# Reshaping a nanobody against a Streptomyces CAP domain

The starting design is a 119-residue nanobody that sits against a CAP domain-containing protein from Streptomyces.

Target sequence: MVNTERARQGCKPVTVNAKLQAAAQAHSDDMAARNYYEHDTPEGVGPGARMTAAGYHWSTWGENIYKSPKDAQTAMDGWMKSPGHRDNILNCAFKEIGVGINMSANGPWWTQDFGAAS

Starting nanobody: QLQLVESGGGLVQPGGSLRLSCEASGFTSSIRYIGWYRQAPGKQRELVAFITTRGSTYYADSVKGRFTISRDNAKNTVYLQMNSLRPEDTAIYYCAADARSGYTGTIYWGKGTPVTVSS

Structure prediction before any mutation:
């Protein structure tokens, strides 16, 4: 889904990166476990710091999060309607992606992490 | 523009100590964390430590217990206290910052400060 929208923008496709996947999944799990809906953890640890801690050495990063969509199409539709979230998806500078999903009853929780390696 | 200036590097004997400083200027309110990376000759740049705006810290396993990162918010300065230095800590040390804008961030690098640990 992401690469379909990126192709319409003329961007190269993003590829899955395991470290971004791990960072995104951990964030979705943490939001579910502690019941907060923010890019920053309650300790103030933001997306760039989490990606760095996962061993991903980015030159630029982007993160989209979403609470409640029950499937990927619904999450994607919501992000594409939001200019800030859409800008991440359509940012041609990003080369890699990781997605984390937590299907807990207080969610679901979606995290989409993008990066360009330094 | 965000600028990062490192200082405090030099030559030190094994077992010695150095304190590196990184002073940030410009759009410092956008910074979400400041960290230290190092690059030894012939090796890739590696993360050493970072500290977030709320004081959360991270250390690479190779430096845990020996290095301490701290910040002085009034001076927009981050310090790396390096104790029990070893020859393998020899590298150019770079300060780097995550400058955040909305849902995205960009890394900014200092010019680097060399550290040599040698008899």
């Amino acid at each position: 889904m992401v690469n379909t929208e990126r192709a319409r923008q003329g961007c190269k496709p993003v590829t899955v990166n395991a470290k971004l996947q791990a960072a995104a999944q951990a964030h979705s799990d943490d939001m579910a476990a502690r019941n907060y809906y923010e890019h920053d953890t309650p300790e103030g640890v933001g997306p760039g710091a989490r990606m760095t801690a996962a061993g991903y050495h980015w030159s630029t990063w982007g993160e989209n999060i979403y609470k409640s969509p029950k499937d990927a199409q619904t999450a994607m539709d919501g992000w594409m309607k939001s200019p800030g979230h859409r800008d991440n998806i359509l940012n041609c500078a990003f080369k890699e992606i990781g997605v984390g999903i937590n299907m807990s009853a207080n969610g679901p929780w979606w995290t989409q992490d993008f990066g360009a390696a330094s | 523009q965000l600028q990062l200036v490192e200082s405090g590097g030099g030559l030190v004997q094994p077992g010695g100590s150095l304190r590196l400083s990184c002073e940030a200027s410009g759009f410092t309110s956008s910074i979400r964390y400041i960290g230290w990376y190092r690059q030894a000759p012939g090796k890739q740049r590696e993360l050493v430590a970072f500290i977030t705006t709320r004081g959360s810290t991270y250390y690479a396993d190779s430096v845990k217990g020996r290095f301490t990162i701290s910040r002085d918010n009034a001076k927009n300065t981050v310090y790396l206290q390096m104790n029990s230095l070893r020859p393998e800590d020899t590298a150019i040390y770079y300060c780097a910052a995550d400058a955040r804008s909305g849902y995205t961030g960009t890394i900014y690098w200092g010019k680097g400060t060399p550290v040599t640990v040698s008899s």

Residues are numbered sequentially along each chain, not by an antibody scheme. All structures and outcomes here are computed predictions, not measurements.

The binder's CDR3 loop runs alongside a target strand, pairing backbone to backbone with target Ser59, Trp61 and Glu63. Binder Tyr33, Leu47, Phe50 and Tyr58 cover a target helix from Gly48 to Ala53, while binder Arg54 and Arg100 reach the target loop spanning Asp40 to Gly44.

Each candidate makes swaps in the current lead, the best binder so far.

## 1. Tyr33Ser/Tyr58His

Problem: How would you describe the impact of Tyr33Ser/Tyr58His on binding?

Solution: Positive, the prediction says. In CDR1, Tyr33 lay against target Gly48, Ala49 and Trp58 and hydrogen-bonded to target Thr52, whereas little Ser33 makes no lasting contact. In CDR2, His58 rests on target Ala53 as tyrosine did, and elsewhere binder Thr104 loses a hydrogen bond. The contacts don't explain the gain, but this becomes the current lead.

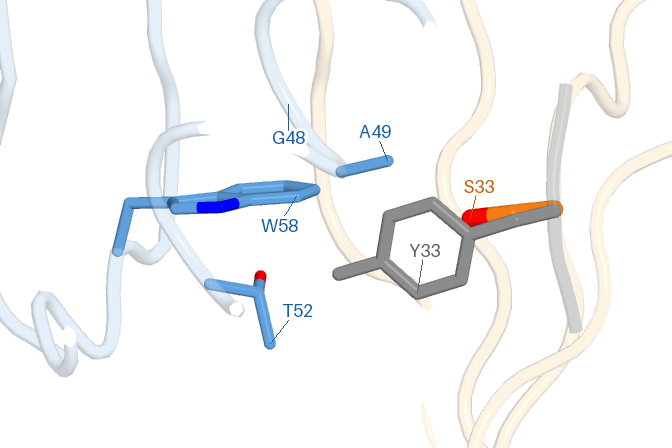
Tyr33Ser, with the old side chain gray, the new one orange, and target Gly48, Ala49, Thr52 and Trp58 blue. Each close-up shows one of several predicted models, with close polar atoms joined by dashes; the discussion ignores those that don't recur across predictions.

## 2. Ala99Val/Tyr103Asn/Thr104Arg/Ile107Met

Problem: Would ordering Ala99Val/Tyr103Asn/Thr104Arg/Ile107Met give you a better binder?

Solution: Yes, a better one is predicted. Asn103 keeps tyrosine's backbone bonds but trades its packing against target Gly84 and His85 for hydrogen bonds to target Asn64 and the Gly84 backbone. Arg104 bonds to target Asn88, Met107 preserves isoleucine's contacts, and Val99 stays off the interface. The new polar contacts may help, though no swap is isolated. All four carry forward.

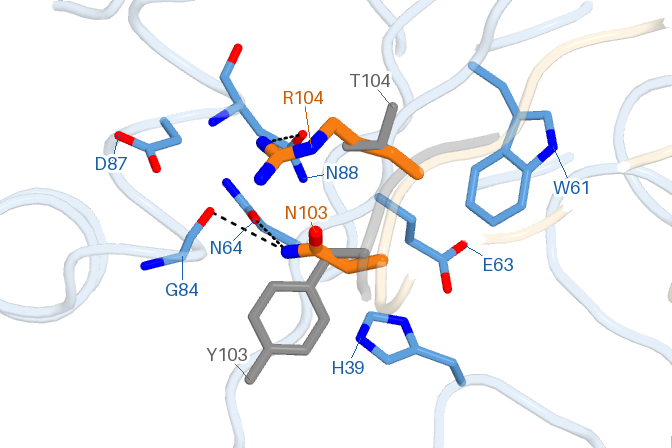
Tyr103Asn/Thr104Arg beside target His39, Glu63, Asn64, Gly84 and Asn88.

## 3. Thr106Val

Problem: Could Thr106Val give the binder a tighter hold?

Solution: No, the modelled hold stays similar. Both side chains only graze target Trp58, Ser59 and Thr60, so exchanging a hydroxyl for a methyl probably matters little. The current lead stands.

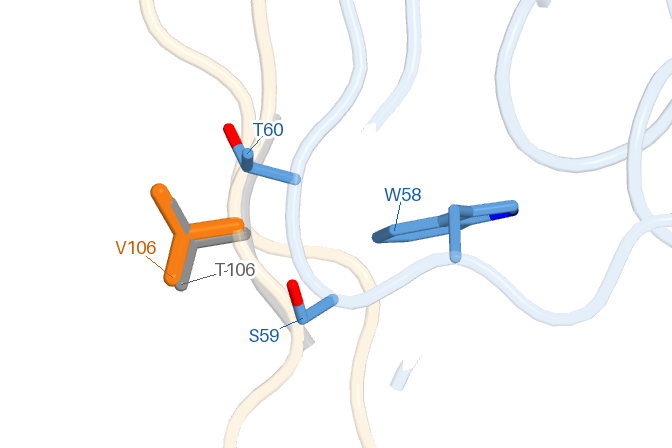
Thr106Val beside target Trp58, Ser59 and Thr60.

## 4. Phe50Tyr/Arg54Tyr/Ser56Asp/Asn103Gln

Problem: True or false: Phe50Tyr/Arg54Tyr/Ser56Asp/Asn103Gln would cost some binding.

Solution: True, predicted binding falls sharply. In the current lead, Phe50 covers target Ala49 and Thr52, Arg54 bonds to the backbone of target Pro42, and Asn103 bonds to target Asn64. The candidate cannot be placed reliably on the target, leaving the cause unclear. It is dropped.

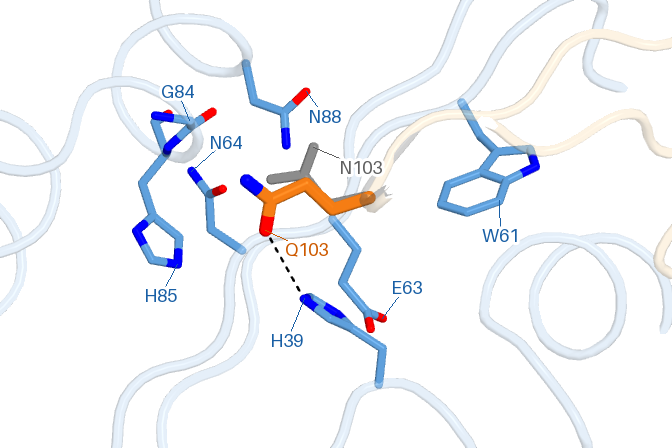
Asn103Gln with target His39, Glu63, Asn64, Gly84 and Asn88.

## 5. Ser33Phe

Problem: Does Ser33Phe reduce binding?

Solution: No, it increases predicted binding. Where serine made no stable contact, Phe33 settles against target Gly48, Ala49, Thr52 and Trp58. Small helix residues beside a tryptophan offer a largely nonpolar surface, which plausibly suits a flat, hydrophobic ring. Phe33 joins the current lead.

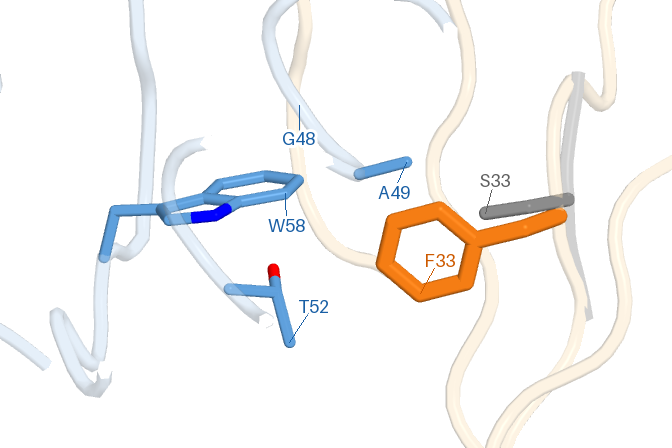
Ser33Phe beside target Gly48, Ala49, Thr52 and Trp58.

## 6. Thr28Val/Ser101Ile

Problem: What impact does Thr28Val/Ser101Ile have on binding?

Solution: Negligible, as computed. Neither position 28 in CDR1 nor 101 in CDR3 engages the target before or after, so the added hydrophobic surface presumably goes unused. Neither swap is kept.

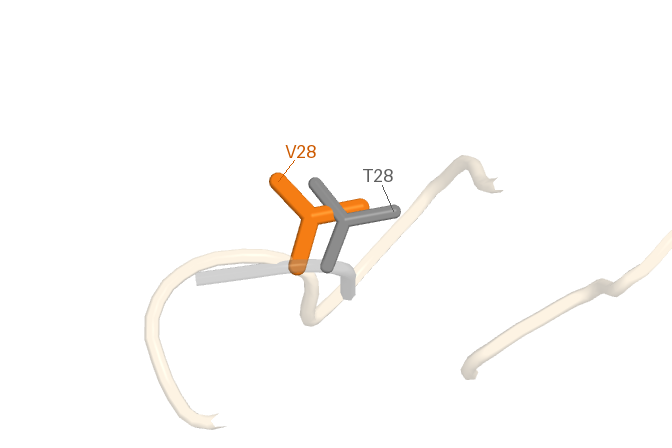
Thr28Val, with no target residue close enough to draw.

## 7. Thr57Ile

Problem: Would ordering Thr57Ile get you a better binder?

Solution: No, an equivalent one is expected. Although its CDR2 neighbor His58 touches the target helix, position 57 makes no lasting contact as threonine or isoleucine. The current lead is unchanged.

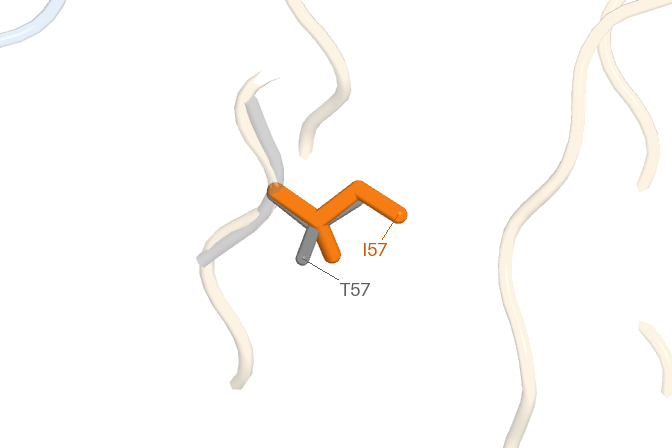
Thr57Ile, with no target residue near enough to show.

## 8. Arg54Lys/Asn103Tyr/Arg104Thr/Met107Ile

Problem: Could Arg54Lys/Asn103Tyr/Arg104Thr/Met107Ile tighten the hold?

Solution: No, the predicted hold is far looser. Lys54 still lies against target Glu43 and Gly44 but lacks arginine's bond to the Pro42 backbone. The other swaps restore starting residues, with Tyr103 regaining ring packing but giving up bonds to target Asn64 and Gly84. Binder Phe33 also slips off target Thr52. Any of these losses could contribute, and the candidate is discarded.

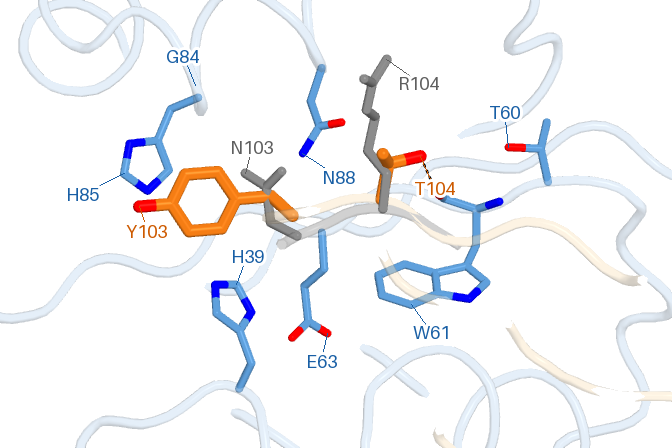
Asn103Tyr/Arg104Thr beside target His39, Trp61, Gly84, His85 and Asn88.

## 9. His58Trp/Asn103Leu

Problem: True or false: His58Trp/Asn103Leu would sacrifice some binding.

Solution: False; modelled binding is retained. The binder's larger Trp58 reaches only target Ala53, as histidine did. Leu103 keeps the backbone bonds and nestles against target His39, Gly84 and His85, perhaps offsetting the loss of asparagine's side-chain bonds. The current lead stays.

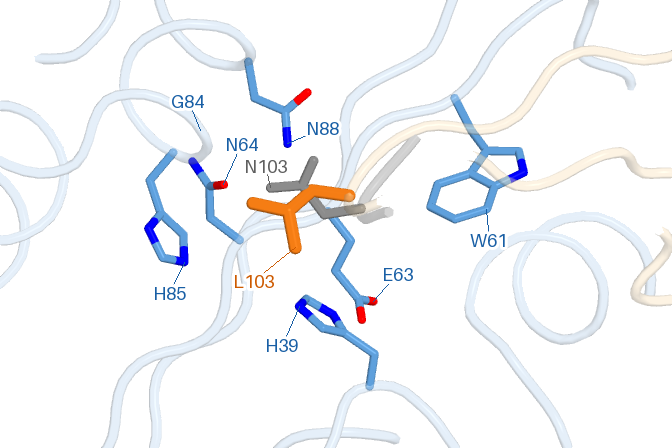
Asn103Leu beside target His39, Asn64, Gly84 and His85.

## 10. Ser56Val/Ser101Ile/Asn103Asp/Arg104Thr

Problem: Does Ser56Val/Ser101Ile/Asn103Asp/Arg104Thr reduce binding?

Solution: No, predicted binding holds. Val56 leans on target Val45, which serine only brushed, and Ile101 stays clear. Asp103 hydrogen-bonds to target His39 instead of Asn64 and Gly84, while Thr104 bonds to the backbone of target Trp61. Gains and losses seem to balance, and nothing is carried forward.

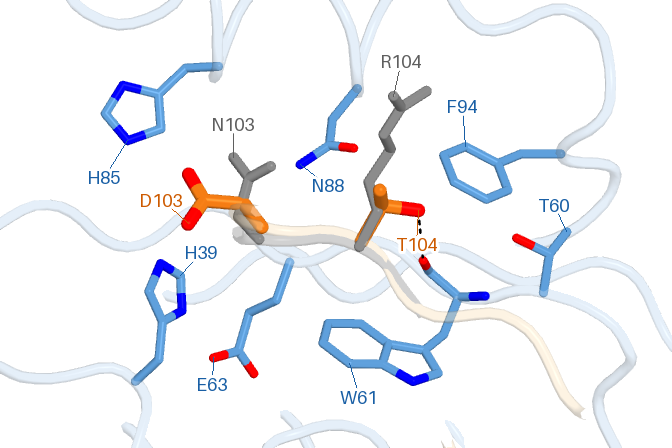
Asn103Asp/Arg104Thr beside target His39, Trp61, Glu63 and Asn88.

## 11. Phe33Pro

Problem: How would you describe the effect of Phe33Pro on binding?

Solution: Strongly negative, by prediction. Pro33 loses the ring's contacts with target Gly48, Ala49, Thr52 and Trp58. Proline also restricts the backbone and lacks an amide hydrogen, so it may distort CDR1 as well. Phe33 stays.

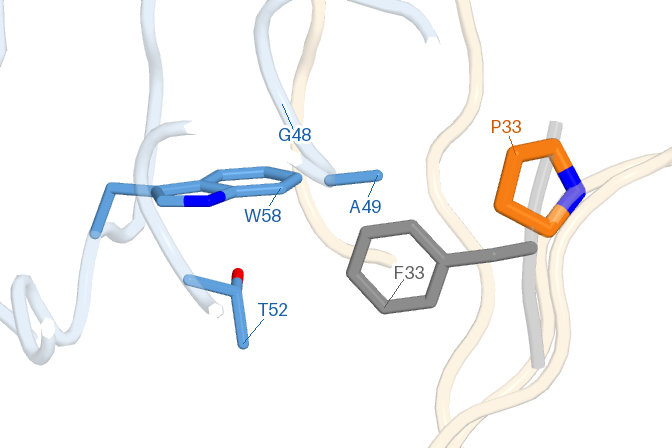
Phe33Pro beside target Gly48, Ala49, Thr52 and Trp58.

## 12. Arg54Thr/Arg100Ser/Asn103Ser/Gly105Ala

Problem: Would ordering Arg54Thr/Arg100Ser/Asn103Ser/Gly105Ala give you a better binder?

Solution: No, a far worse one is predicted. The swaps remove the arginines that bond to target Pro42 and form a salt bridge with target Asp40, shorten residue 103, and add a methyl where CDR3 meets the target strand. No trustworthy binding arrangement emerges, so blame cannot be assigned. The current lead stands.

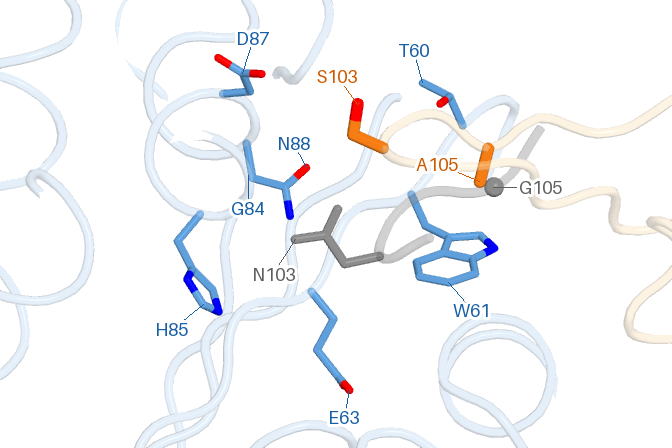
Asn103Ser/Gly105Ala laid onto the earlier design's pose, near target Thr60, Trp61, Glu63 and Asn88.

## 13. Phe50Tyr/Asp98Tyr

Problem: Could Phe50Tyr/Asp98Tyr give the binder a firmer grip?

Solution: No, the computed grip is much weaker, and the binder's placement becomes uncertain. Asp98 sat against target Trp58 and hydrogen-bonded to target Trp61, where a bulky tyrosine may not fit. Tyr50 adds a hydroxyl to a ring that faced the target helix. Either could be responsible, and both are dropped.

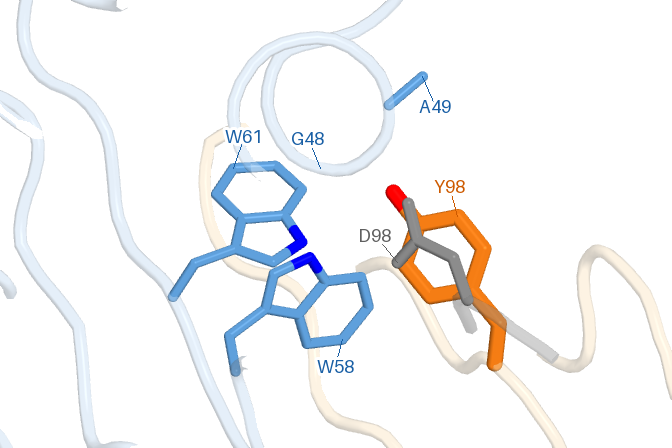
Asp98Tyr with target Gly48, Ala49, Trp58 and Trp61.

## 14. Thr28Val

Problem: True or false: Thr28Val alone would cost some binding.

Solution: False; binding is expected to hold. As in candidate 6, neither threonine nor valine engages the target from here. The current lead keeps Thr28.

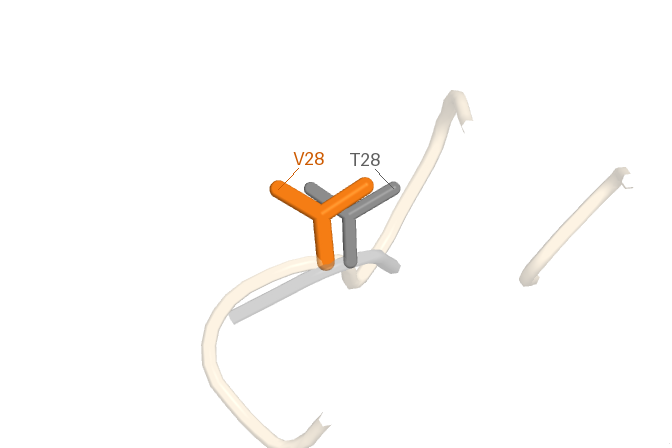
Thr28Val, with no target residue within drawing range.

## 15. Gly105Tyr

Problem: Does Gly105Tyr reduce binding?

Solution: Yes, it greatly reduces predicted binding, leaving no dependable model of the complex. Gly105 bonds through its backbone to target Thr60 and Trp61. Such a close approach probably leaves no room for a large ring, so glycine is kept.

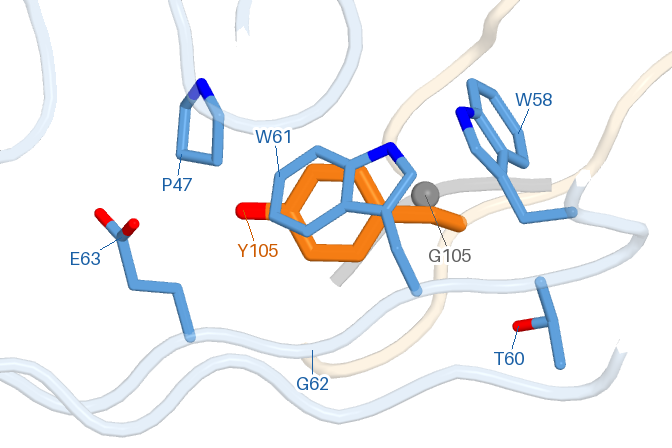
Gly105Tyr laid onto the earlier design's pose, near target Pro47, Thr60, Trp61 and Gly62.

## 16. Thr52Trp

Problem: What is the impact of the binder swap Thr52Trp?

Solution: Strongly negative, as modelled. This CDR2 threonine only skimmed target Ala49, while tryptophan presses against target Val45, Gly46 and Ala49. The added contact doesn't account for the loss, though the bulk might strain the fit. The swap is rejected.

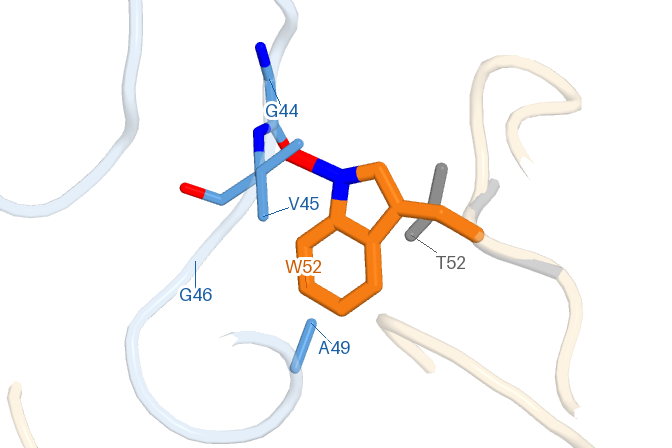
Binder Thr52Trp beside target Gly44, Val45, Gly46 and Ala49.

## 17. Asn103Phe/Arg104Gln

Problem: Would ordering Asn103Phe/Arg104Gln improve on the current lead?

Solution: No, the two are predicted to be equivalent. Phe103 exchanges side-chain hydrogen bonds for packing against target His39, Gly84 and His85. Gln104 bonds to target Asn88 and touches Phe94, both only grazed by arginine in the current lead. Target Thr60 loses its bond to binder Gly105 but gains contact with binder Thr106. The trades apparently cancel, and neither swap is adopted.

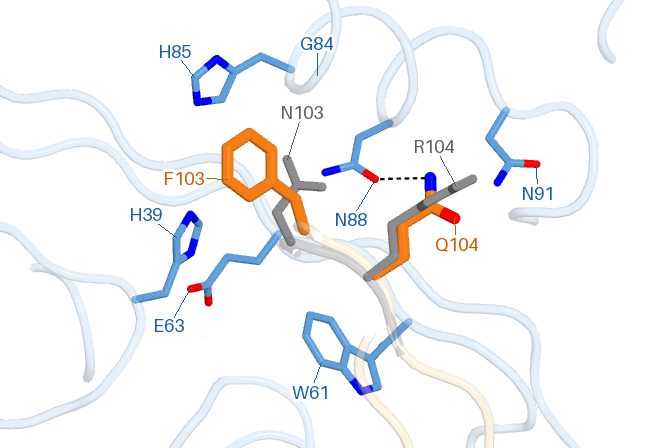
Asn103Phe/Arg104Gln beside target His39, Gly84, His85 and Asn88.

## 18. Arg104Met

Problem: Could Arg104Met tighten the binder's hold?

Solution: No, the computed hold is similar. Methionine, like arginine, only brushes target Trp61, Gly62, Asn88 and Asn91, suggesting that the positive charge is dispensable. Binder Asn103 picks up a bond to target His39, but the current lead remains.

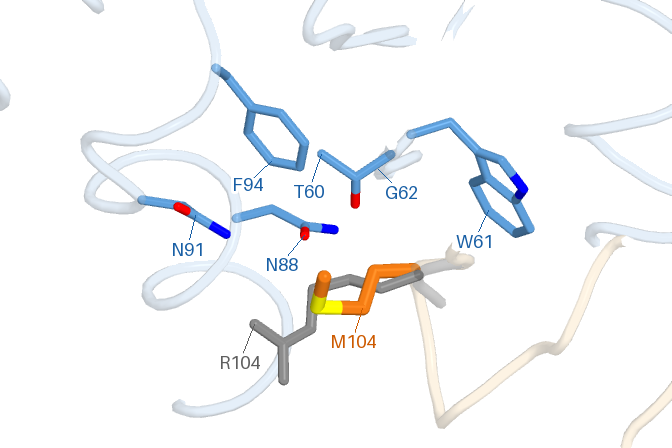
Arg104Met beside target Trp61, Gly62, Asn88, Asn91 and Phe94.

## 19. Phe33Asp/Arg54Thr

Problem: True or false: Phe33Asp/Arg54Thr would cost some binding.

Solution: True, and the predicted loss is large. Asp33 touches target Ala49 and bonds to its backbone but abandons target Gly48, Thr52 and Trp58. Thr54 bonds to the backbone of target Glu43 instead of Pro42 and loses arginine's packing. A charge on the nonpolar patch is a plausible culprit, though the swaps aren't separated. Neither is kept.

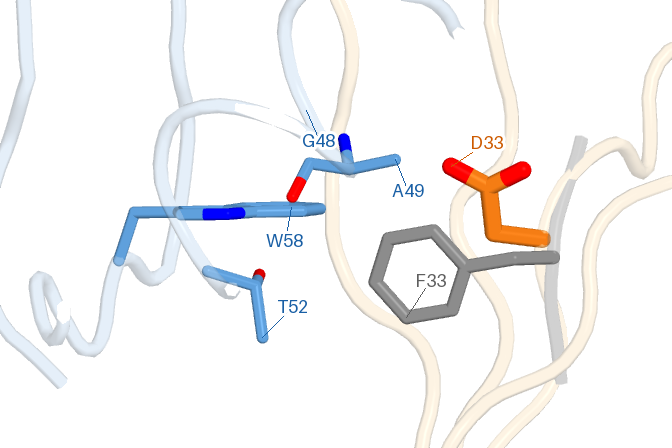
Phe33Asp beside target Gly48, Ala49, Thr52 and Trp58.

## What this target wants

The best design is candidate 5, with a confidently modelled interface and far better predicted binding than the start. Its net swaps are Tyr33Phe/Tyr58His/Ala99Val/Tyr103Asn/Thr104Arg/Ile107Met.

Final nanobody: QLQLVESGGGLVQPGGSLRLSCEASGFTSSIRFIGWYRQAPGKQRELVAFITTRGSTHYADSVKGRFTISRDNAKNTVYLQMNSLRPEDTAIYYCAADVRSGNRGTMYWGKGTPVTVSS

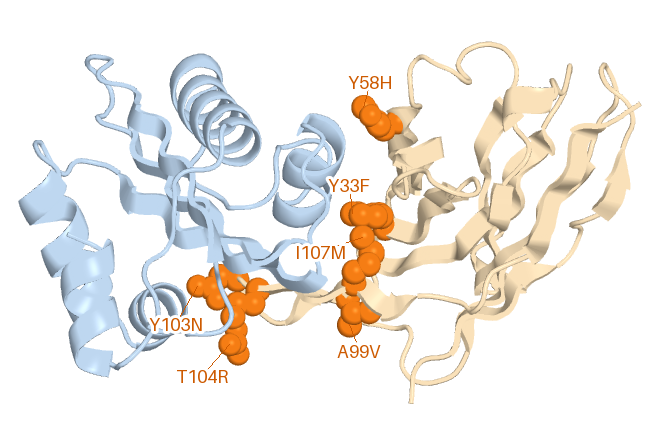
The final complex, with the target pale blue, the binder pale orange and side chains that differ from the start as orange spheres.

The predictions favor a hydrophobic ring at binder position 33, against the target helix and Trp58. Phenylalanine beats serine and proline there, though it is never compared directly with tyrosine. Binder Leu47, Phe50 and His58 complete the cover over that helix.

They also favor a CDR3 that pairs with the target strand through the backbones of residues 103, 105 and 107, with tiny glycine at 105 and compact Asp98 beside the target's tryptophans. Positions 103 and 104 appear more forgiving: either hydrogen bonding or packing can serve at 103, at least alongside other swaps, and 104 needs no charge.

At the target loop, binder Arg32 and Arg100 form salt bridges with Asp40, and binder Arg54 bonds to the Pro42 backbone. Every candidate that replaces Arg54 fares far worse, so it looks worth keeping, although it never changes alone.

The predictions argue against bulky rings at binder positions 52 and 105 and proline at 33. Aspartate at 33 and tyrosine at 50 or 98 are suspect, but only from combined swaps. Extra hydrophobicity at 28, 57, 101 or 106 brings no predicted gain.